Student: How does a nanobody grip a site where greasy helical side chains lie among polar groups and exposed loop backbone? The target is the protein PBDC1 homolog from Ustilaginomycotina.

Target sequence: MSLSTFDPNQAQNLPEIEKQIAVRCVEHAQTYWSLLQKVRGSALRLTKLDNDIYSDFEQTFPELASSDDAIRKIDEDAMKSPAGKEKWRNFIMKYEKTVADYNFGTLIRTDASDEYTQDNTIFLTRFQFYVFEIARCRRGMNDWVFHQARKEKSENAAK

Starting nanobody: DVQLVESGGGLVQPGGSLRLSCAASGFTFILRSMGWFRQAPGKEREFIGAISALGGITYYAVSEKGRFTISRDNSKNTLYLQMNSLRPEDTAVYYCAAAREVVLRPRRPKDYAYWGQGTLVTVSS

Predicted starting complex, target first:
Amino acid sequence: MSLSTFDPNQAQNLPEIEKQIAVRCVEHAQTYWSLLQKVRGSALRLTKLDNDIYSDFEQTFPELASSDDAIRKIDEDAMKSPAGKEKWRNFIMKYEKTVADYNFGTLIRTDASDEYTQDNTIFLTRFQFYVFEIARCRRGMNDWVFHQARKEKSENAAK
Amino acid sequence: DVQLVESGGGLVQPGGSLRLSCAASGFTFILRSMGWFRQAPGKEREFIGAISALGGITYYAVSEKGRFTISRDNSKNTLYLQMNSLRPEDTAVYYCAAAREVVLRPRRPKDYAYWGQGTLVTVSS
């Protein structure tokens, strides 16, 4: 959603429905980032089905699962290609009755080595967020967020 | 037309307190992280701190030393900076800034899309 293209003569407001959707997306990103700052990603569970989702991901996308770089830095173009869309749709549909929020619009970092920034954020389904973030967490790719937060707290206490 | 208008600056004695306000218009305020910067004469613009979109999280520069508090009132599209125990070295022009879209932890000037004109704070006897 591009908030920067809104009409200046309708200052301060999106249509109420779009605003509510955007608020929920931002809220989710803030909550997840806060969680990564407080708990090592490698110790997190994101769903009741993390083991099933991760195992299914490894079987469905062996080319992604065999590459830490492919998990660390998401190739949005590949996912949105005709072949990518079909393969992801088939995977997602397996969970539509067991992951209630599977199709919510969701913000995710493009590269797990950096923060949520304008150049490092993309919009995916909530299920795709779970697939990548479960993998990122299990492979230790998010742990730096926890360590950086602890380092910053220590530096602030030392003045 | 995006506008950020700081107010509340002025002359204050050392040890005093001052509350700066920043009135925002022309964008969806609640969805942007907001920040405060200051610039003393002859120095580079210095990050003071920021408050997240929605208002739940604040961040402060290490040099702030716990004297400053950032808050926002999303119903009034207004950002605040409460400054306590003011010192002569706090003398500067104070700037309000609105972060670029989707930036959750804006700390650097490049993370900010819109800037106010600034309000002068002078701490002197």

Tutor: It has to bury nonpolar surface while giving polar groups partners to replace water. Every structure and binding verdict here comes from computation rather than experiment. Numbering runs sequentially along each chain, with no antibody scheme.

Student: The first round is V102Y, in the binder's CDR3. The valine rests on target Q118 and T121. What happens?

Tutor: Predicted binding is stronger, making this the running best. Tyrosine reaches target P8, N9, L107 and T121, hydrogen-bonding to the first two, while binder E101 gains a backbone bond to target Q118. The ring probably fills space that valine cannot.

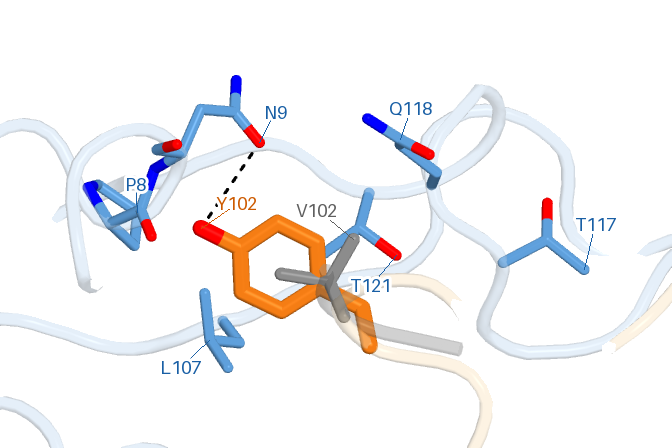
V102Y near target P8, N9, L107 and T121, with the old side chain gray, the new one orange and target residues blue. The close-ups each come from a single predicted structure, whose polar contacts are dashed; only those that persist from model to model count as bonds in the text.

Student: And Y102L, putting leucine among those neighbors?

Tutor: Predicted affinity decreases, so tyrosine stays. Leucine touches target P8 and T121 but loses L107 and the hydrogen bonds. Being greasy is apparently not enough.

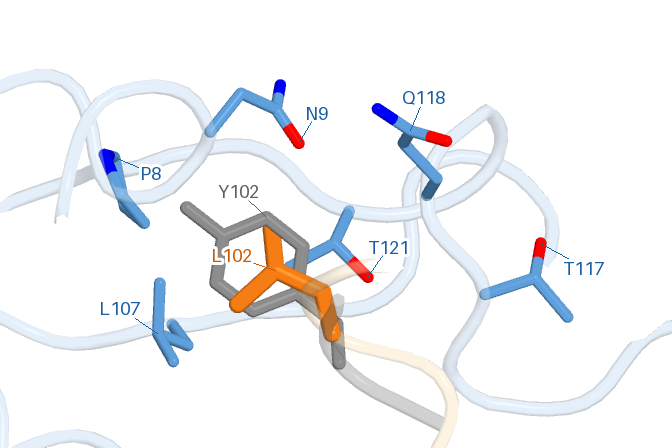
Y102L beside target P8, N9, L107 and T121.

Student: In CDR1, F27 only grazes target Q12 and N13. What does F27Q do?

Tutor: Computed binding goes down sharply, and no reliable pose emerges. Those faint contacts don't explain it; perhaps phenylalanine supports the shape of its own loop.

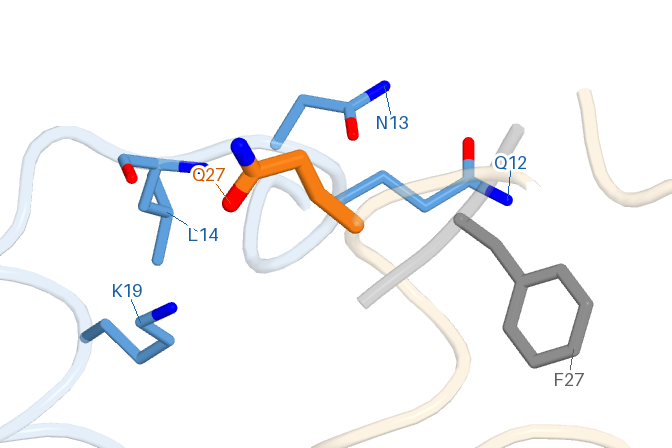
F27Q laid onto the earlier design's pose, near target Q12, N13, L14 and K19.

Student: S52, in CDR2, brushes target Q30. How does S52Q fare?

Tutor: It is favored by the calculation and joins the running best. Glutamine also just brushes Q30, so the contacts leave the gain unexplained.

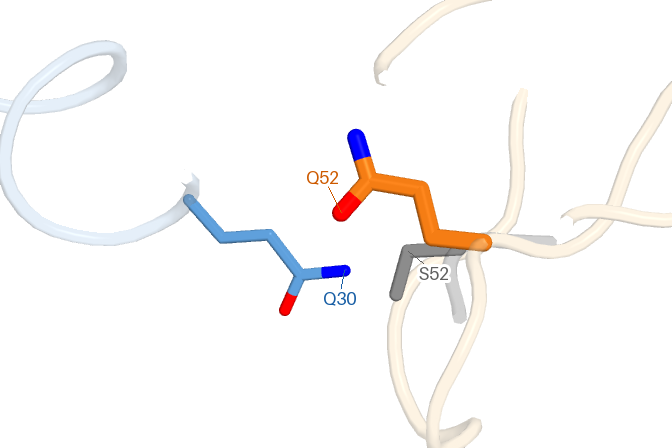
S52Q next to target Q30.

Student: In that design, binder Y102 lies against target L107 and T121, without its earlier hydrogen bonds. What about Y102F?

Tutor: Predicted binding is about the same, and tyrosine is kept. Phenylalanine contacts target L107, Q118, T121 and F123, suggesting that the ring matters more than the hydroxyl.

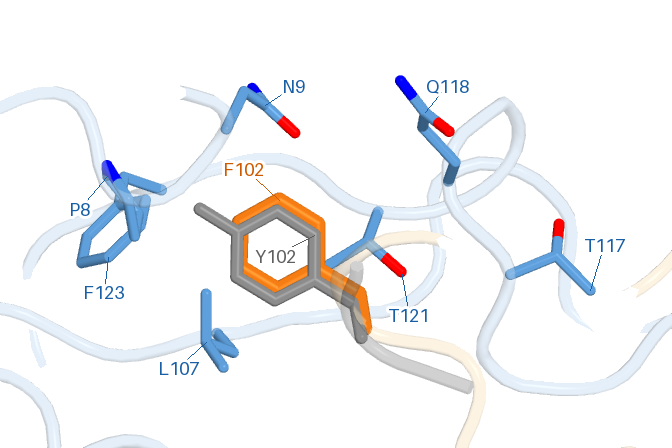
Y102F among target L107, Q118, T121 and F123.

Student: L31 in CDR1 sits against A22 and V23 on a target helix. What follows from L31F?

Tutor: Predicted binding is far weaker, and the complex cannot be placed with confidence. A rigid, bulkier ring may not fit where leucine meets the helix.

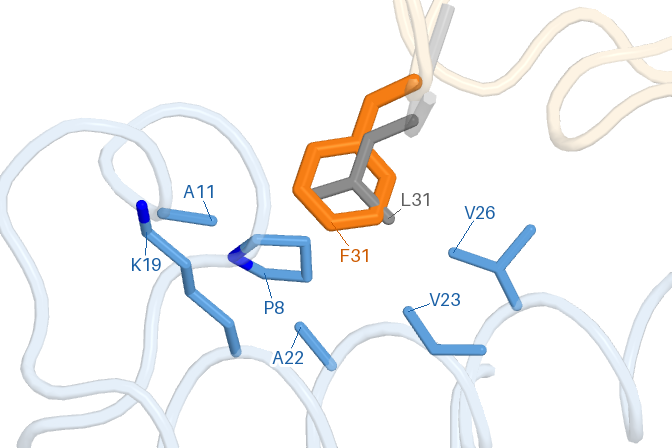
L31F with target K19, A22, V23 and V26.

Student: Back in CDR3, L104 touches target A29, Q30, W33 and Y116. Does L104V change things?

Tutor: Computed binding holds level, and leucine remains. Valine keeps all but A29. Elsewhere, binder Q52 settles against target Q30, while binder E101 loses its backbone bond. The patch seems to tolerate a shorter aliphatic group.

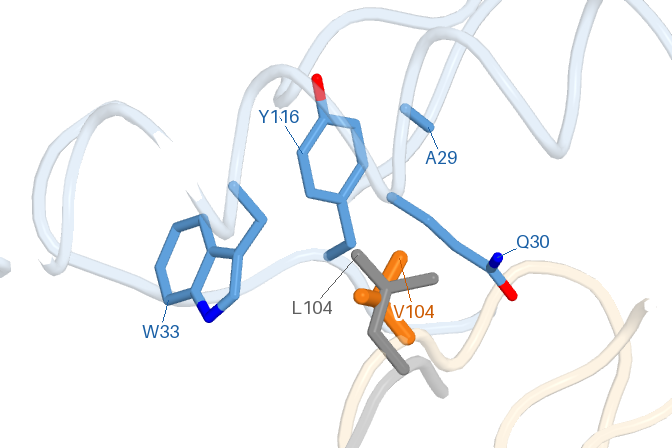
L104V beside target A29, Q30, W33 and Y116.

Student: A53 in CDR2 hydrogen-bonds through its backbone to target Q30. How about A53Q?

Tutor: Predicted affinity hardly moves, so alanine stays. Glutamine retains that bond, adds a side-chain bond to Q30 and touches target V26. The cost of ordering and desolvating it may cancel those additions.

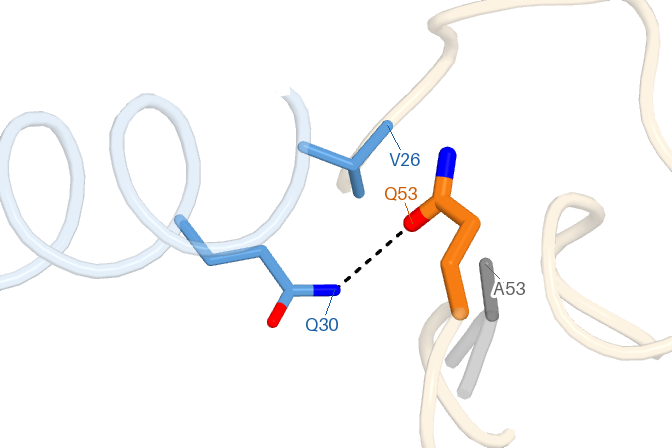
A53Q near target V26 and Q30.

Student: I57, also in CDR2, has no lasting contact with the target. And I57N?

Tutor: The calculation is indifferent, and the mutation is set aside. Asparagine finds no steady partner either, which probably explains the tie, although binder Q52 moves against target Q30.

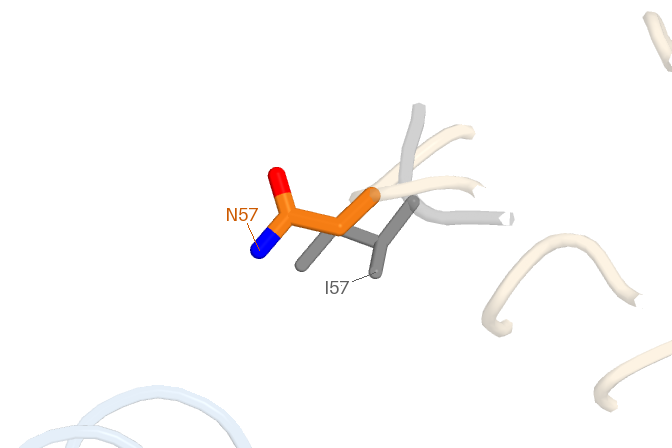
I57N, with no target residue close enough to draw.

Student: R105 in CDR3 pairs with target E152 in the starting design, but now only skims Q37. What does R105W bring?

Tutor: It is heavily disfavored by the calculation, with no dependable pose. The light contact doesn't account for that, though a bulky indole may be awkward in polar surroundings that accept a flexible, charged arginine.

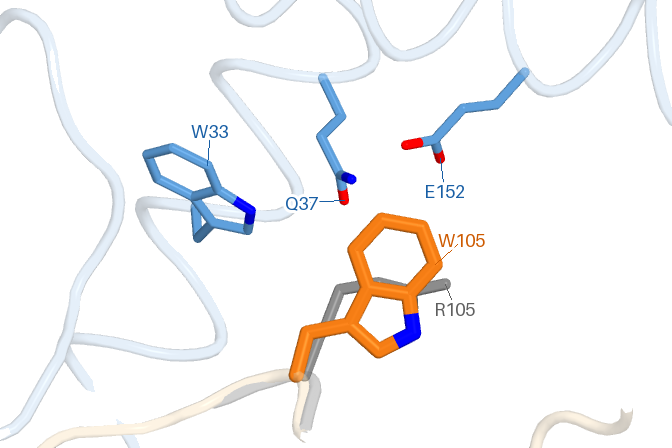
R105W laid onto the earlier design's pose, near target W33, Q37 and E152.

Student: L54 in CDR2 lies across target V23, V26, E27 and Q30. What happens with L54G?

Tutor: Predicted affinity decreases greatly. Glycine scarcely reaches V23 and E27, and binder R100 and L104 lose their packing against target Q118 and W33, respectively. New contacts, including a salt bridge from binder R107 to target E152, apparently cannot make up for uncovering the helix.

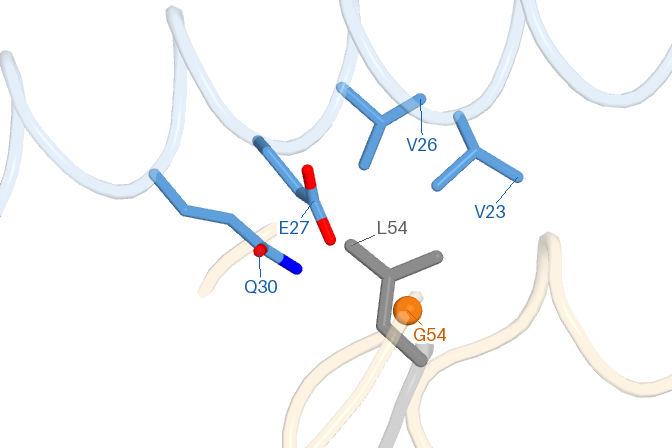
L54G beside target V23, V26, E27 and Q30.

Student: And L54F, a larger side chain on that same stretch?

Tutor: Predicted binding is again much weaker, so leucine stays. Phenylalanine touches the same residues, but binder E101 loses its backbone bond and binder L104 leaves target W33. The ring may shift CDR3's seating. Together, these rounds suggest a need for leucine's size and shape.

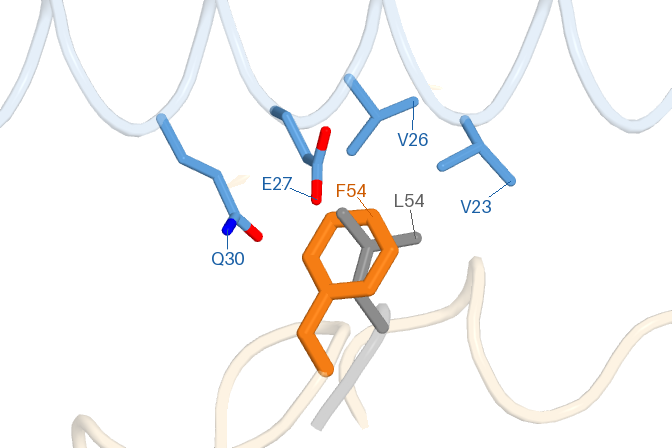
L54F beside target V23, V26, E27 and Q30.

Student: Binder Q52 makes only glancing contact with target Q30 in the running best. What of Q52T?

Tutor: Computed binding goes down, and glutamine is retained. Threonine's contact is just as faint, so the interface doesn't reveal why glutamine outranks both serine and threonine.

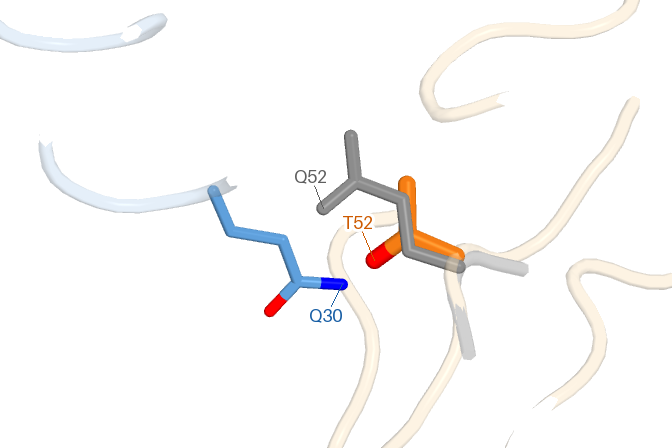
Q52T next to target Q30.

Student: V103 in CDR3 leans on target T117. How does V103T compare?

Tutor: Predicted affinity increases, and this becomes the running best. Threonine keeps T117 and hydrogen-bonds to the backbone of target Q118. Binder E101 adds a bond to Q118 and binder Y102 reaches target V26 and F123, though binder L104 loses target W33. A hydroxyl on a valine-like frame probably satisfies the loop backbone while preserving the fit.

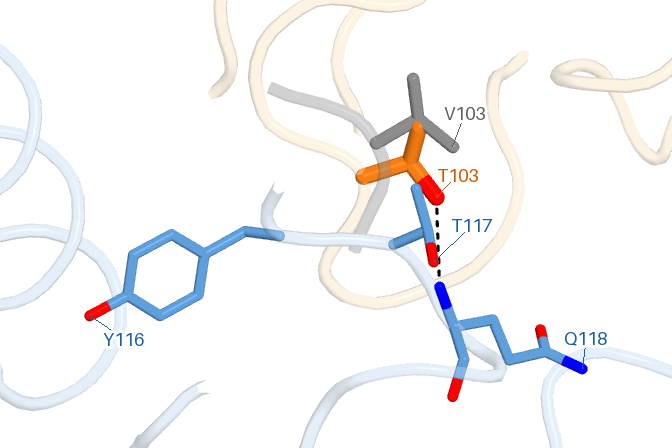
V103T along target Y116, T117 and Q118.

Student: Binder E101 rests on target Q118 and bonds to it through its own backbone. Does reversing the charge with E101R matter?

Tutor: Predicted binding is essentially unchanged, and glutamate stays. Arginine makes the same contacts, presumably because backbone bonds depend little on side-chain charge.

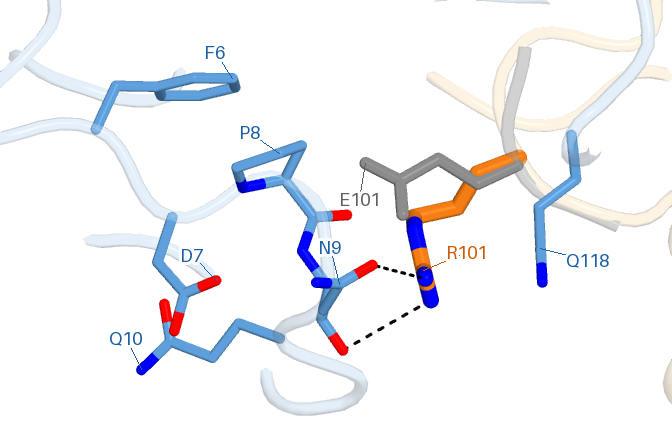
E101R with target F6, D7, P8, N9, Q10 and Q118.

Student: Binder L104 now contacts target A29, Q30 and Y116, with a backbone bond to Y116. What about L104I?

Tutor: The calculation rates them alike, so leucine is kept. Isoleucine preserves those contacts and adds target W33, while binder L54 loses Q30. As with valine, the exact branching seems unimportant.

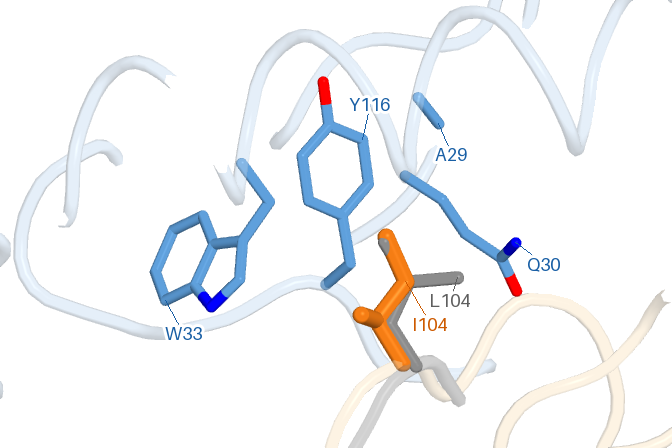
L104I beside target A29, Q30, W33 and Y116.

Student: Binder Y102 now nestles among target V26, L107, T121 and F123. And Y102H?

Tutor: Computed binding stays about level, and tyrosine remains. Histidine keeps L107 and T121, loses the others and forms a backbone bond with target T117, while binder L104 regains target W33. A flat ring appears to be the useful feature, since tyrosine ties with phenylalanine and histidine but outranks valine and leucine.

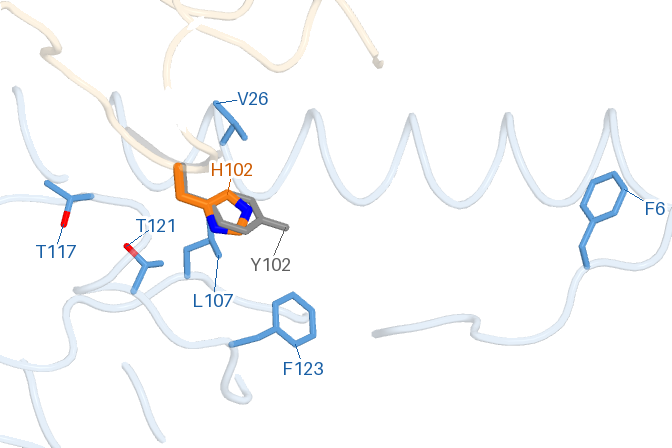
Y102H among target V26, L107, T117, T121 and F123.

Student: Which design ranks highest overall?

Tutor: The one carrying S52Q, V102Y and V103T. Its predicted binding is far stronger than the start's, and its interface is modelled with confidence.

Final nanobody: DVQLVESGGGLVQPGGSLRLSCAASGFTFILRSMGWFRQAPGKEREFIGAIQALGGITYYAVSEKGRFTISRDNSKNTLYLQMNSLRPEDTAVYYCAAAREYTLRPRRPKDYAYWGQGTLVTVSS

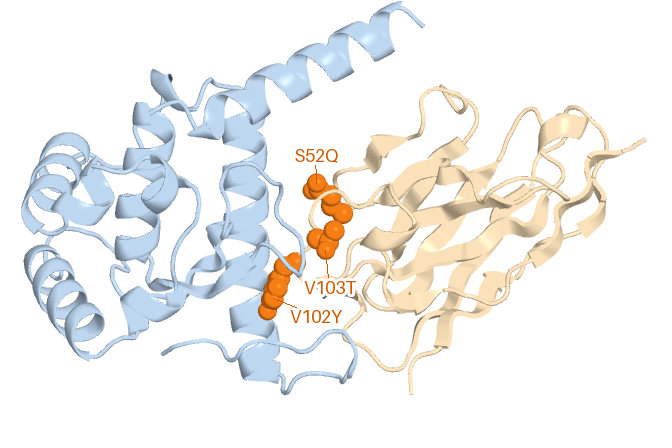
The final complex, with the target pale blue, the binder pale orange and side chains that differ from the start as orange spheres.

Student: So what does this target want from a binder?

Tutor: The predictions favor leucines at binder positions 31 and 54, covering the target helix from A22 to Q30. In CDR3, they favor an aromatic ring at 102 against target L107 and T121, threonine at 103 bonding to the Q118 backbone, and an aliphatic group at 104 near Y116. Binder position 101 offers backbone bonds with either charge, while binder R100 and R107 form modelled salt bridges to target D119 and E115, which no round tests directly.

They also favor keeping binder F27, Q52 and R105, for reasons the contacts leave open. The changes they disfavor most are phenylalanine at 31 or 54, glycine at 54, glutamine at 27 and tryptophan at 105.